# Side-chain swaps in a minibinder against an archaeal NifU domain

The target is an archaeal protein containing a NifU N-terminal domain, a fold associated with iron–sulfur cluster assembly. The site comprises a helix near its N-terminus, the start of a central helix and adjoining loops.

Target sequence: MKTDSIYKEELMDIYSEKLNFGKLKNKTNSGTLKNPGCEDEFTLELDIKKGKINDAKFHGTGCVISTVSVSVLTEKIKGMDLENAKKLTKKDLDHLLGIEIIPTRIKCELLSLEILKRIK

The starting design is an 80-residue helical minibinder: GLDNLSKKEKKKMYKEMLIFPIVKEVEEEHLKKGLTPEEFDKAKDKVTKEKKKEHPELFDEEFEAELELQLKELAEYLNQ

All structures and effects reported here come from computer prediction rather than measurement. Each mutant is compared with the baseline, the best design so far, and its swaps carry forward only if it replaces that baseline. Residues belong to the binder unless assigned to the target.

## The binder's first helix

E16K/P21F reverses a charge and replaces a proline in the first helix. The starting design has no reliable placement on the target, so neither old residue has assignable contacts. The modelled mutant is seemingly a weaker binder. It also lacks a reliable placement, leaving the decline unexplained.

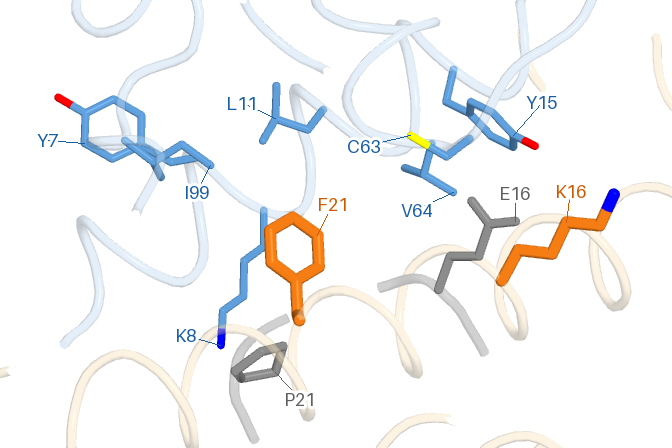
E16K/P21F near target Tyr7, Lys8 and Val64, with old side chains gray, new ones orange and target residues blue. These views use one predicted model apiece and draw its polar contacts as dashes; the description keeps to bonds found in a majority of the models.

E9Y/Q70E alters the first and third helices, again without known contacts. The pair appears to impair predicted binding. No dependable complex emerges to show why.

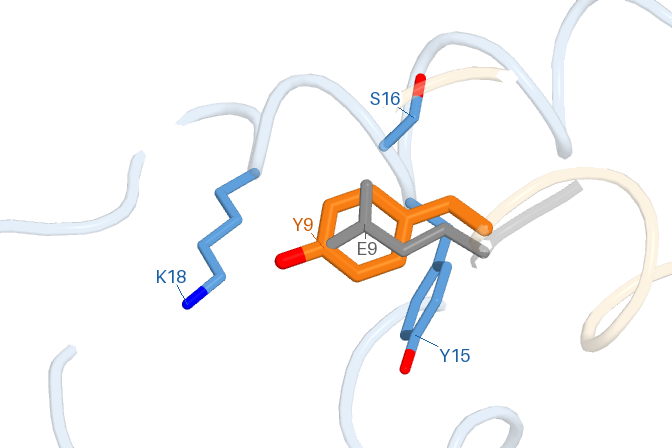
E9Y near target Tyr15, Ser16 and Lys18, with the old binder overlaid on the new pose.

M13L/F20Y changes two hydrophobic first-helix residues whose partners are likewise unknown. Introducing it is expected to raise binding, and it becomes the baseline. A defined complex now forms, with Leu13 against target Leu11, Met12 and Tyr15. Tyr20 lies against target Thr3, Tyr7 and Ile102 and hydrogen-bonds to the backbone of target Glu100. Its added hydroxyl may help fix the orientation, although neither swap is tested alone.

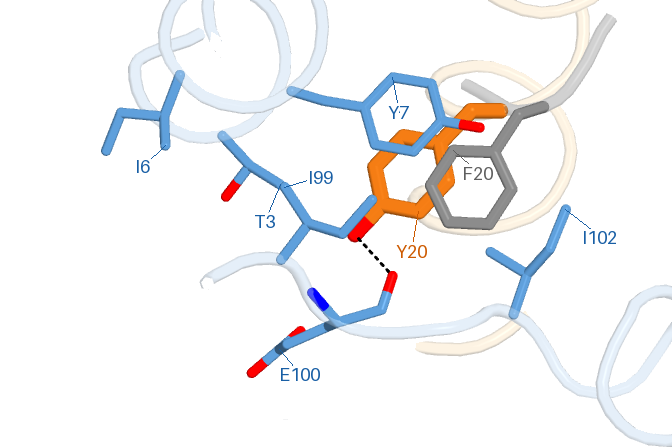
F20Y with target Thr3, Tyr7, Glu100 and Ile102.

E16D/Y20V shrinks both that tyrosine and Glu16, which hydrogen-bonds to target Tyr7, touches target Val64 and Ile65, and forms a salt bridge with target Arg105. Predicted binding declines sharply. The complex loses definition, probably because the shorter side chains cannot reach these partners.

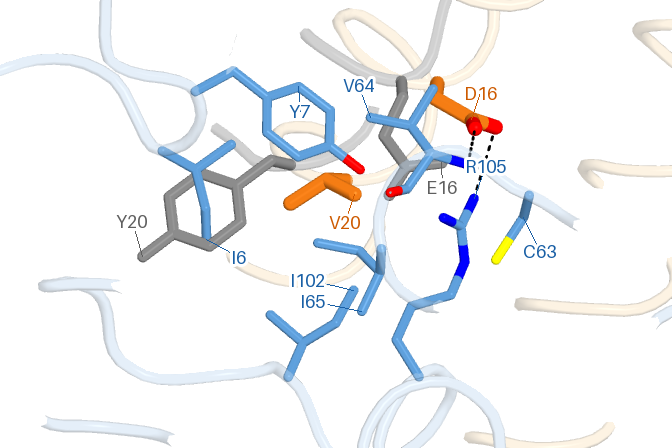
E16D/Y20V with target Tyr7, Val64, Ile102 and Arg105.

L2A/L13T/M17Y/E66L alters Leu2, Leu13 and Met17, which all touch target Met12, and Glu66, which pairs with target Arg105. The modelled mutant is seemingly a much weaker binder. No reliable pose remains. Disturbed hydrophobic packing around target Met12 is a plausible cause, but the lost salt bridge may also contribute.

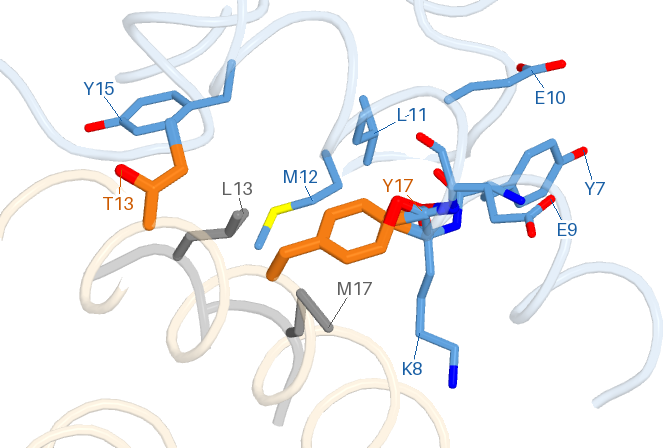
L13T/M17Y with target Lys8, Leu11, Met12 and Tyr15.

P21D/E25K replaces Pro21, which rests on target Asp4, and Glu25, which has no persistent partner. The pair appears to improve predicted binding and joins the baseline. Neither new residue makes a steady contact, but the binder shifts. Leu13 reaches target Val64 and the Gly1 backbone hydrogen-bonds to target Asp13 and Ser16, while Asn4 and Glu9 release target Lys18. Removing proline may regularize the helix, and Asp21 and Lys25 are suitably spaced to stabilize it by pairing.

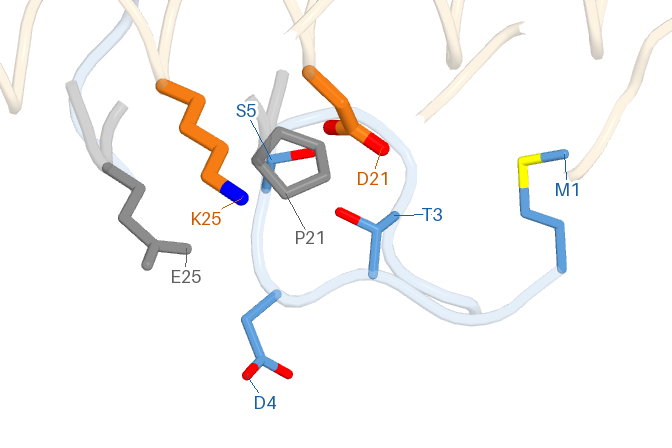
P21D/E25K near target Thr3, Asp4 and Ser5.

E16D/Y20E acts on the shifted interface. Here Glu16 contacts target Tyr7, Cys63 and Val64, while Tyr20 lies among target Ile6, Tyr7, Ile65, Ile102 and Arg105 and hydrogen-bonds to the backbone of target Ile102. Introducing the pair is expected to lower binding greatly. The pose becomes uncertain. A carboxylate probably substitutes poorly for a ring among isoleucines, although E16D occurs in both mutants that remove Tyr20 and may share responsibility.

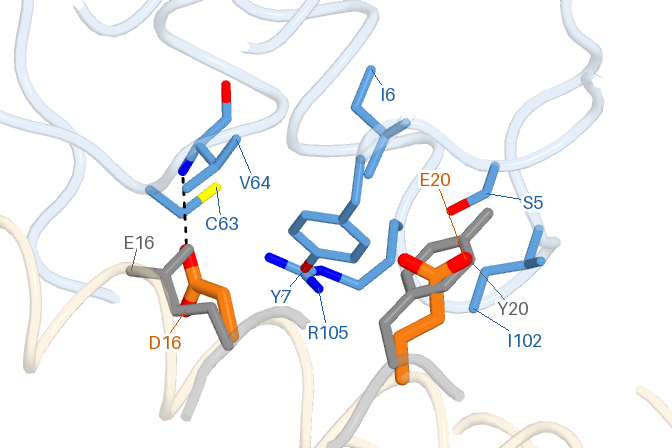
E16D/Y20E with target Tyr7, Val64, Ile102 and Arg105.

## The first and third helices

L13T/E73R replaces Leu13, seated against target Tyr7, Met12 and Val64, and Glu73, which grazes target Thr104. Predicted binding declines. Thr13 only brushes target Met12, Tyr15 and Val64, and Glu16 loses its packing against that valine. Arg73 remains peripheral, so the likelier cause is that threonine is too short and polar for this hydrophobic patch.

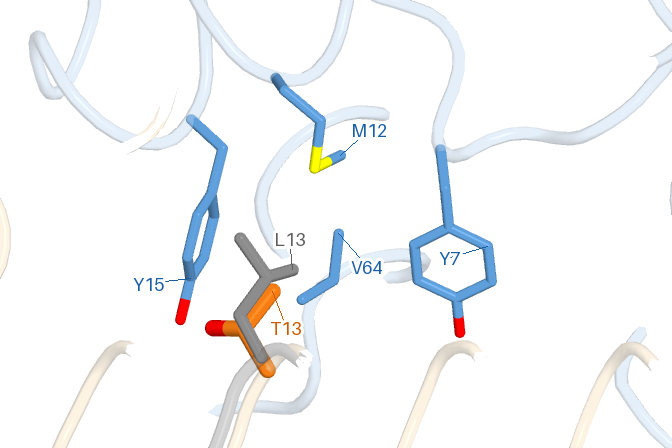
L13T with target Tyr7, Met12, Tyr15 and Val64.

Q70R/L74I changes third-helix residues Gln70, just within reach of target Arg105, and Leu74, which contacts target Thr104. The modelled mutant seemingly binds about as well, and the baseline stays. Ile74 preserves the contact. Arg70 lies against target Arg105, where repulsion between like charges may offset the added packing.

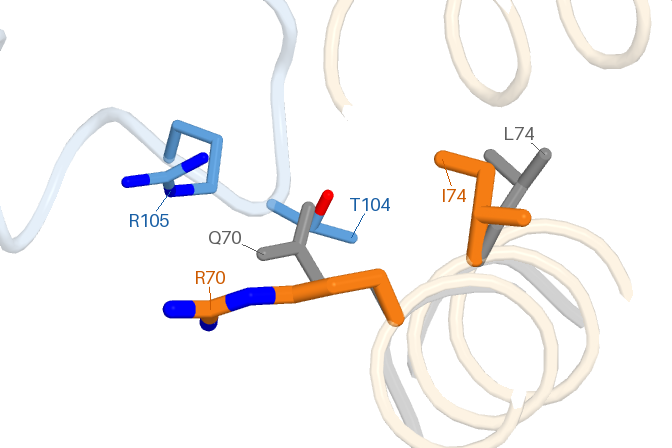
Q70R/L74I with target Thr104 and Arg105.

## The N-terminal loop and adjoining helices

G1S/E27L changes Gly1, whose backbone bonds to target Asp13 and Ser16, and first-helix Glu27, which touches target Pro103. The pair appears to improve predicted binding and is carried forward. Ser1 keeps the same bonds, Asn4 gains one to target Glu17, and Leu27 covers both target Ile102 and Pro103. Leucine plausibly suits this nonpolar stretch better than glutamate, although its contribution is not isolated.

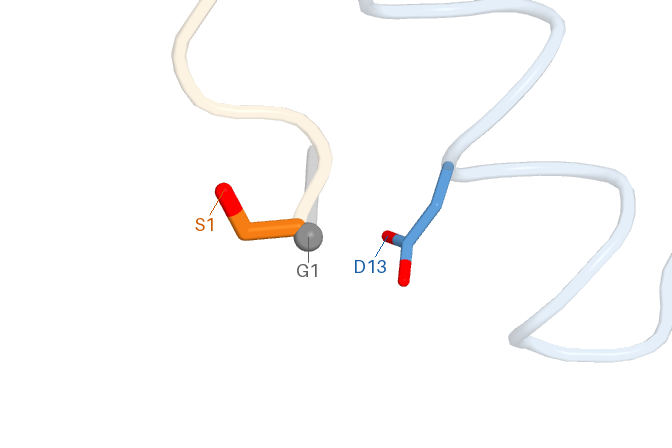
G1S beside target Asp13.

L2V/K52R alters Leu2, against target Met12, and second-helix Lys52, which has no steady partner. Introducing it is expected to leave binding essentially intact, and it is not retained. Val2 still reaches the methionine and Arg52 remains unengaged, consistent with two conservative swaps.

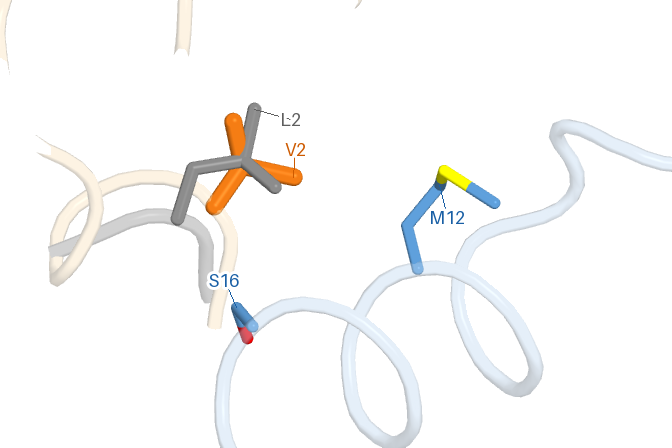
L2V with target Met12 and Ser16.

K8E/L13M changes first-helix Lys8, which makes no lasting contact, and Leu13, on target Tyr7, Met12 and Val64. Predicted binding holds steady, as does the baseline. Glu8 finds no partner, while Met13 keeps target Met12 and Val64 and exchanges target Tyr7 for Tyr15. Either large aliphatic residue seems to fill the patch, suggesting that Tyr20 mattered more in the earlier M13L/F20Y pair.

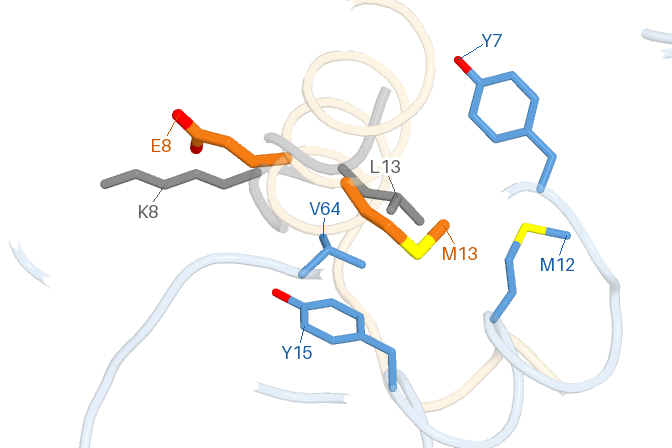
K8E/L13M, with target Tyr7, Met12, Tyr15 and Val64 drawn.

S1N/L2N/D21S/K24H alters Ser1, bonded to target Asp13 and Ser16; Leu2, on target Met12; the unengaged Asp21; and Lys24, on target Ile102. The modelled mutant is seemingly a weaker binder. Both asparagines merely skim the surface around target Ser16, and Asn4 loses its bond to target Glu17. Ser21 touches target Asp4 and His24 retains target Ile102. A looser N-terminus or the loss of Asp21 may contribute, but the contacts do not settle the cause.

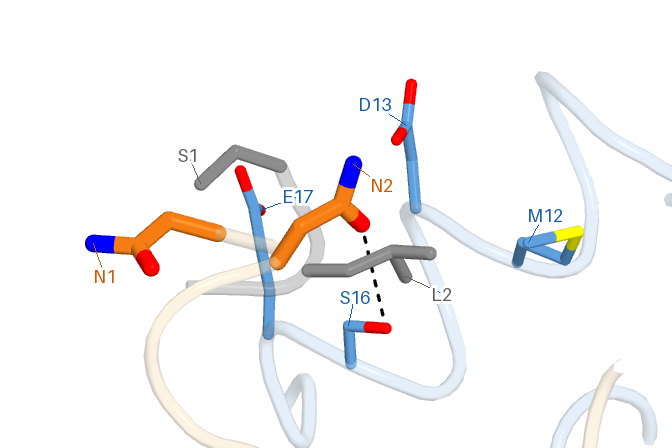
S1N/L2N with target Met12, Asp13, Ser16 and Glu17, with the old binder overlaid on the new pose.

N4H/E16Y replaces Asn4, hydrogen-bonded to target Glu17, and Glu16, which contacts target Tyr7, Cys63 and Val64. The pair appears to have little effect on predicted binding and is set aside. His4 bonds to the backbone of target Ser16. Tyr16 lies on target Cys63, Val64 and Ile65 and bonds to the isoleucine's backbone. Position 16 may therefore need reach and a hydrogen-bonding tip more than a negative charge.

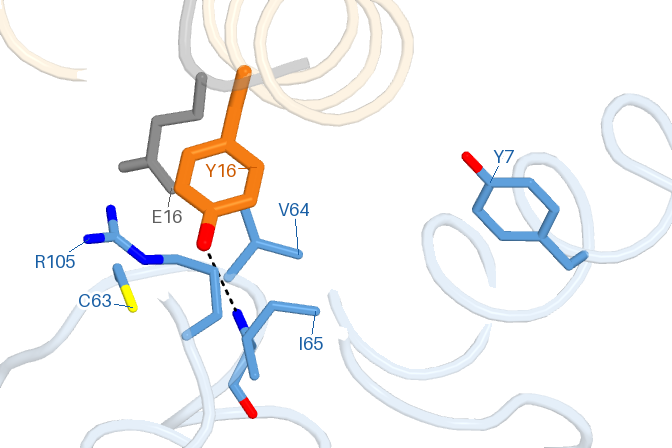
E16Y with target Tyr7, Cys63, Val64 and Ile65.

## The helical faces and their margins

K24P/Y77E replaces Lys24, on target Ile102, and third-helix Tyr77, on target Pro103 and Thr104. Introducing it is expected to lower binding severely. The model no longer places the binder reliably. Proline probably distorts the first helix, while glutamate removes an aromatic cover from the target loop; either could account for the loss.

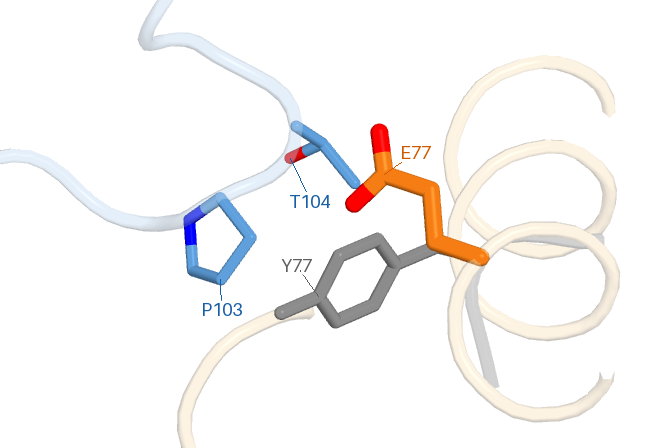
Y77E with target Pro103 and Thr104.

L2V/K11H/L13M/K24E changes Leu2 and Leu13, both on target Met12, the unengaged Lys11, and Lys24, on target Ile102. Predicted binding improves, making this mutant the baseline. Glu24 retains target Ile102 and adds a salt bridge to target Lys8. Met13 contacts target Met12, Tyr15 and Val64, and His11 has no steady partner.

The N-terminus also rearranges. Val2 leaves target Met12 and Ser1 loses its hydrogen bonds, so these contacts seem dispensable, while Asn4 now bonds to the backbone of target Ser16 and Glu17. Because L2V and L13M each occur in earlier neutral mutants, the new salt bridge is a plausible, though unproven, source of the gain.

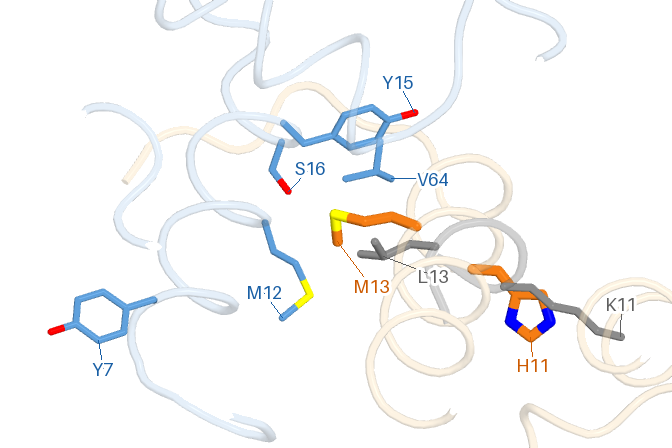
K11H/L13M, with target Met12, Tyr15, Ser16 and Val64 drawn.

M13D/M17K puts charges in place of two methionines that share target Met12 and Val64, with Met13 also touching target Tyr15 and Met17 target Lys8. The modelled mutant is seemingly a far weaker binder. It has no dependable pose, probably because burying charges against this hydrophobic patch is costly.

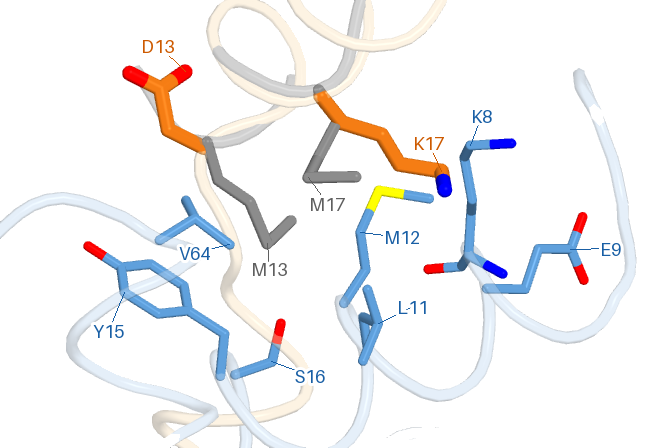
M13D/M17K with target Lys8, Met12, Tyr15 and Val64, with the mutant overlaid on the earlier design's pose.

I19V/K51V/K72A/L78V spans all three helices at positions without persistent target contacts. The swaps appear to have little effect on predicted binding and are not kept. The new residues are equally unengaged, which probably explains the tolerance.

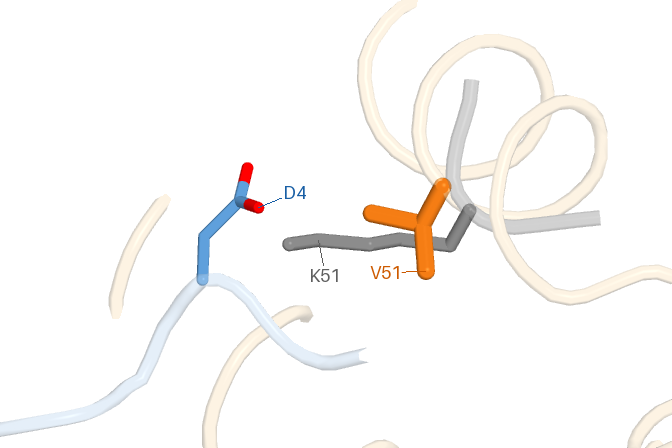
K51V near target Asp4.

## What the target favors

The best design is the L2V/K11H/L13M/K24E mutant. It has a confidently modelled interface and is predicted to bind far better than the start. Position 13 has returned to methionine, leaving the net changes G1S/L2V/K11H/F20Y/P21D/K24E/E25K/E27L.

Final sequence: SVDNLSKKEKHKMYKEMLIYDIVEKVLEEHLKKGLTPEEFDKAKDKVTKEKKKEHPELFDEEFEAELELQLKELAEYLNQ

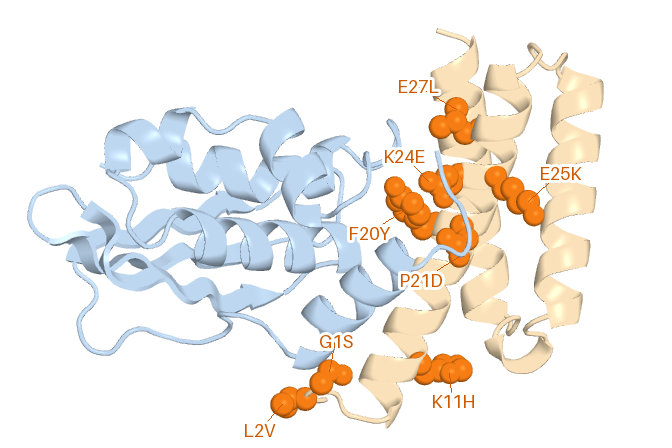
The final complex, with the target pale blue, the binder pale orange and side chains that differ from the start as orange spheres.

The predictions favor a continuous first helix that covers two hydrophobic regions. Against target Met12, Tyr15 and Val64, they favor methionine or leucine at position 13, supported by Met17. Against target Ile65, Ile99 and Ile102, they favor Tyr20, which combines aromatic packing with a hydrogen bond to the target backbone. Between these regions, position 16 accommodates glutamate or tyrosine on target Cys63 and Val64.

At the margins, the favored design sets Leu27, Leu74 and Tyr77 against the target loop from Ile102 to Thr104, and Asn4 against the backbone of target Ser16 and Glu17. Acidic side chains complement the nearby lysines, with Asp21 and Glu24 pairing with target Lys8, and Glu9 with target Lys18.

Although the swaps are tested only in combination, the predictions argue against short polar or charged residues at position 13, lysine or tyrosine at 17, aspartate at 16, loss of the rings at 20 and 77, and proline within the first helix.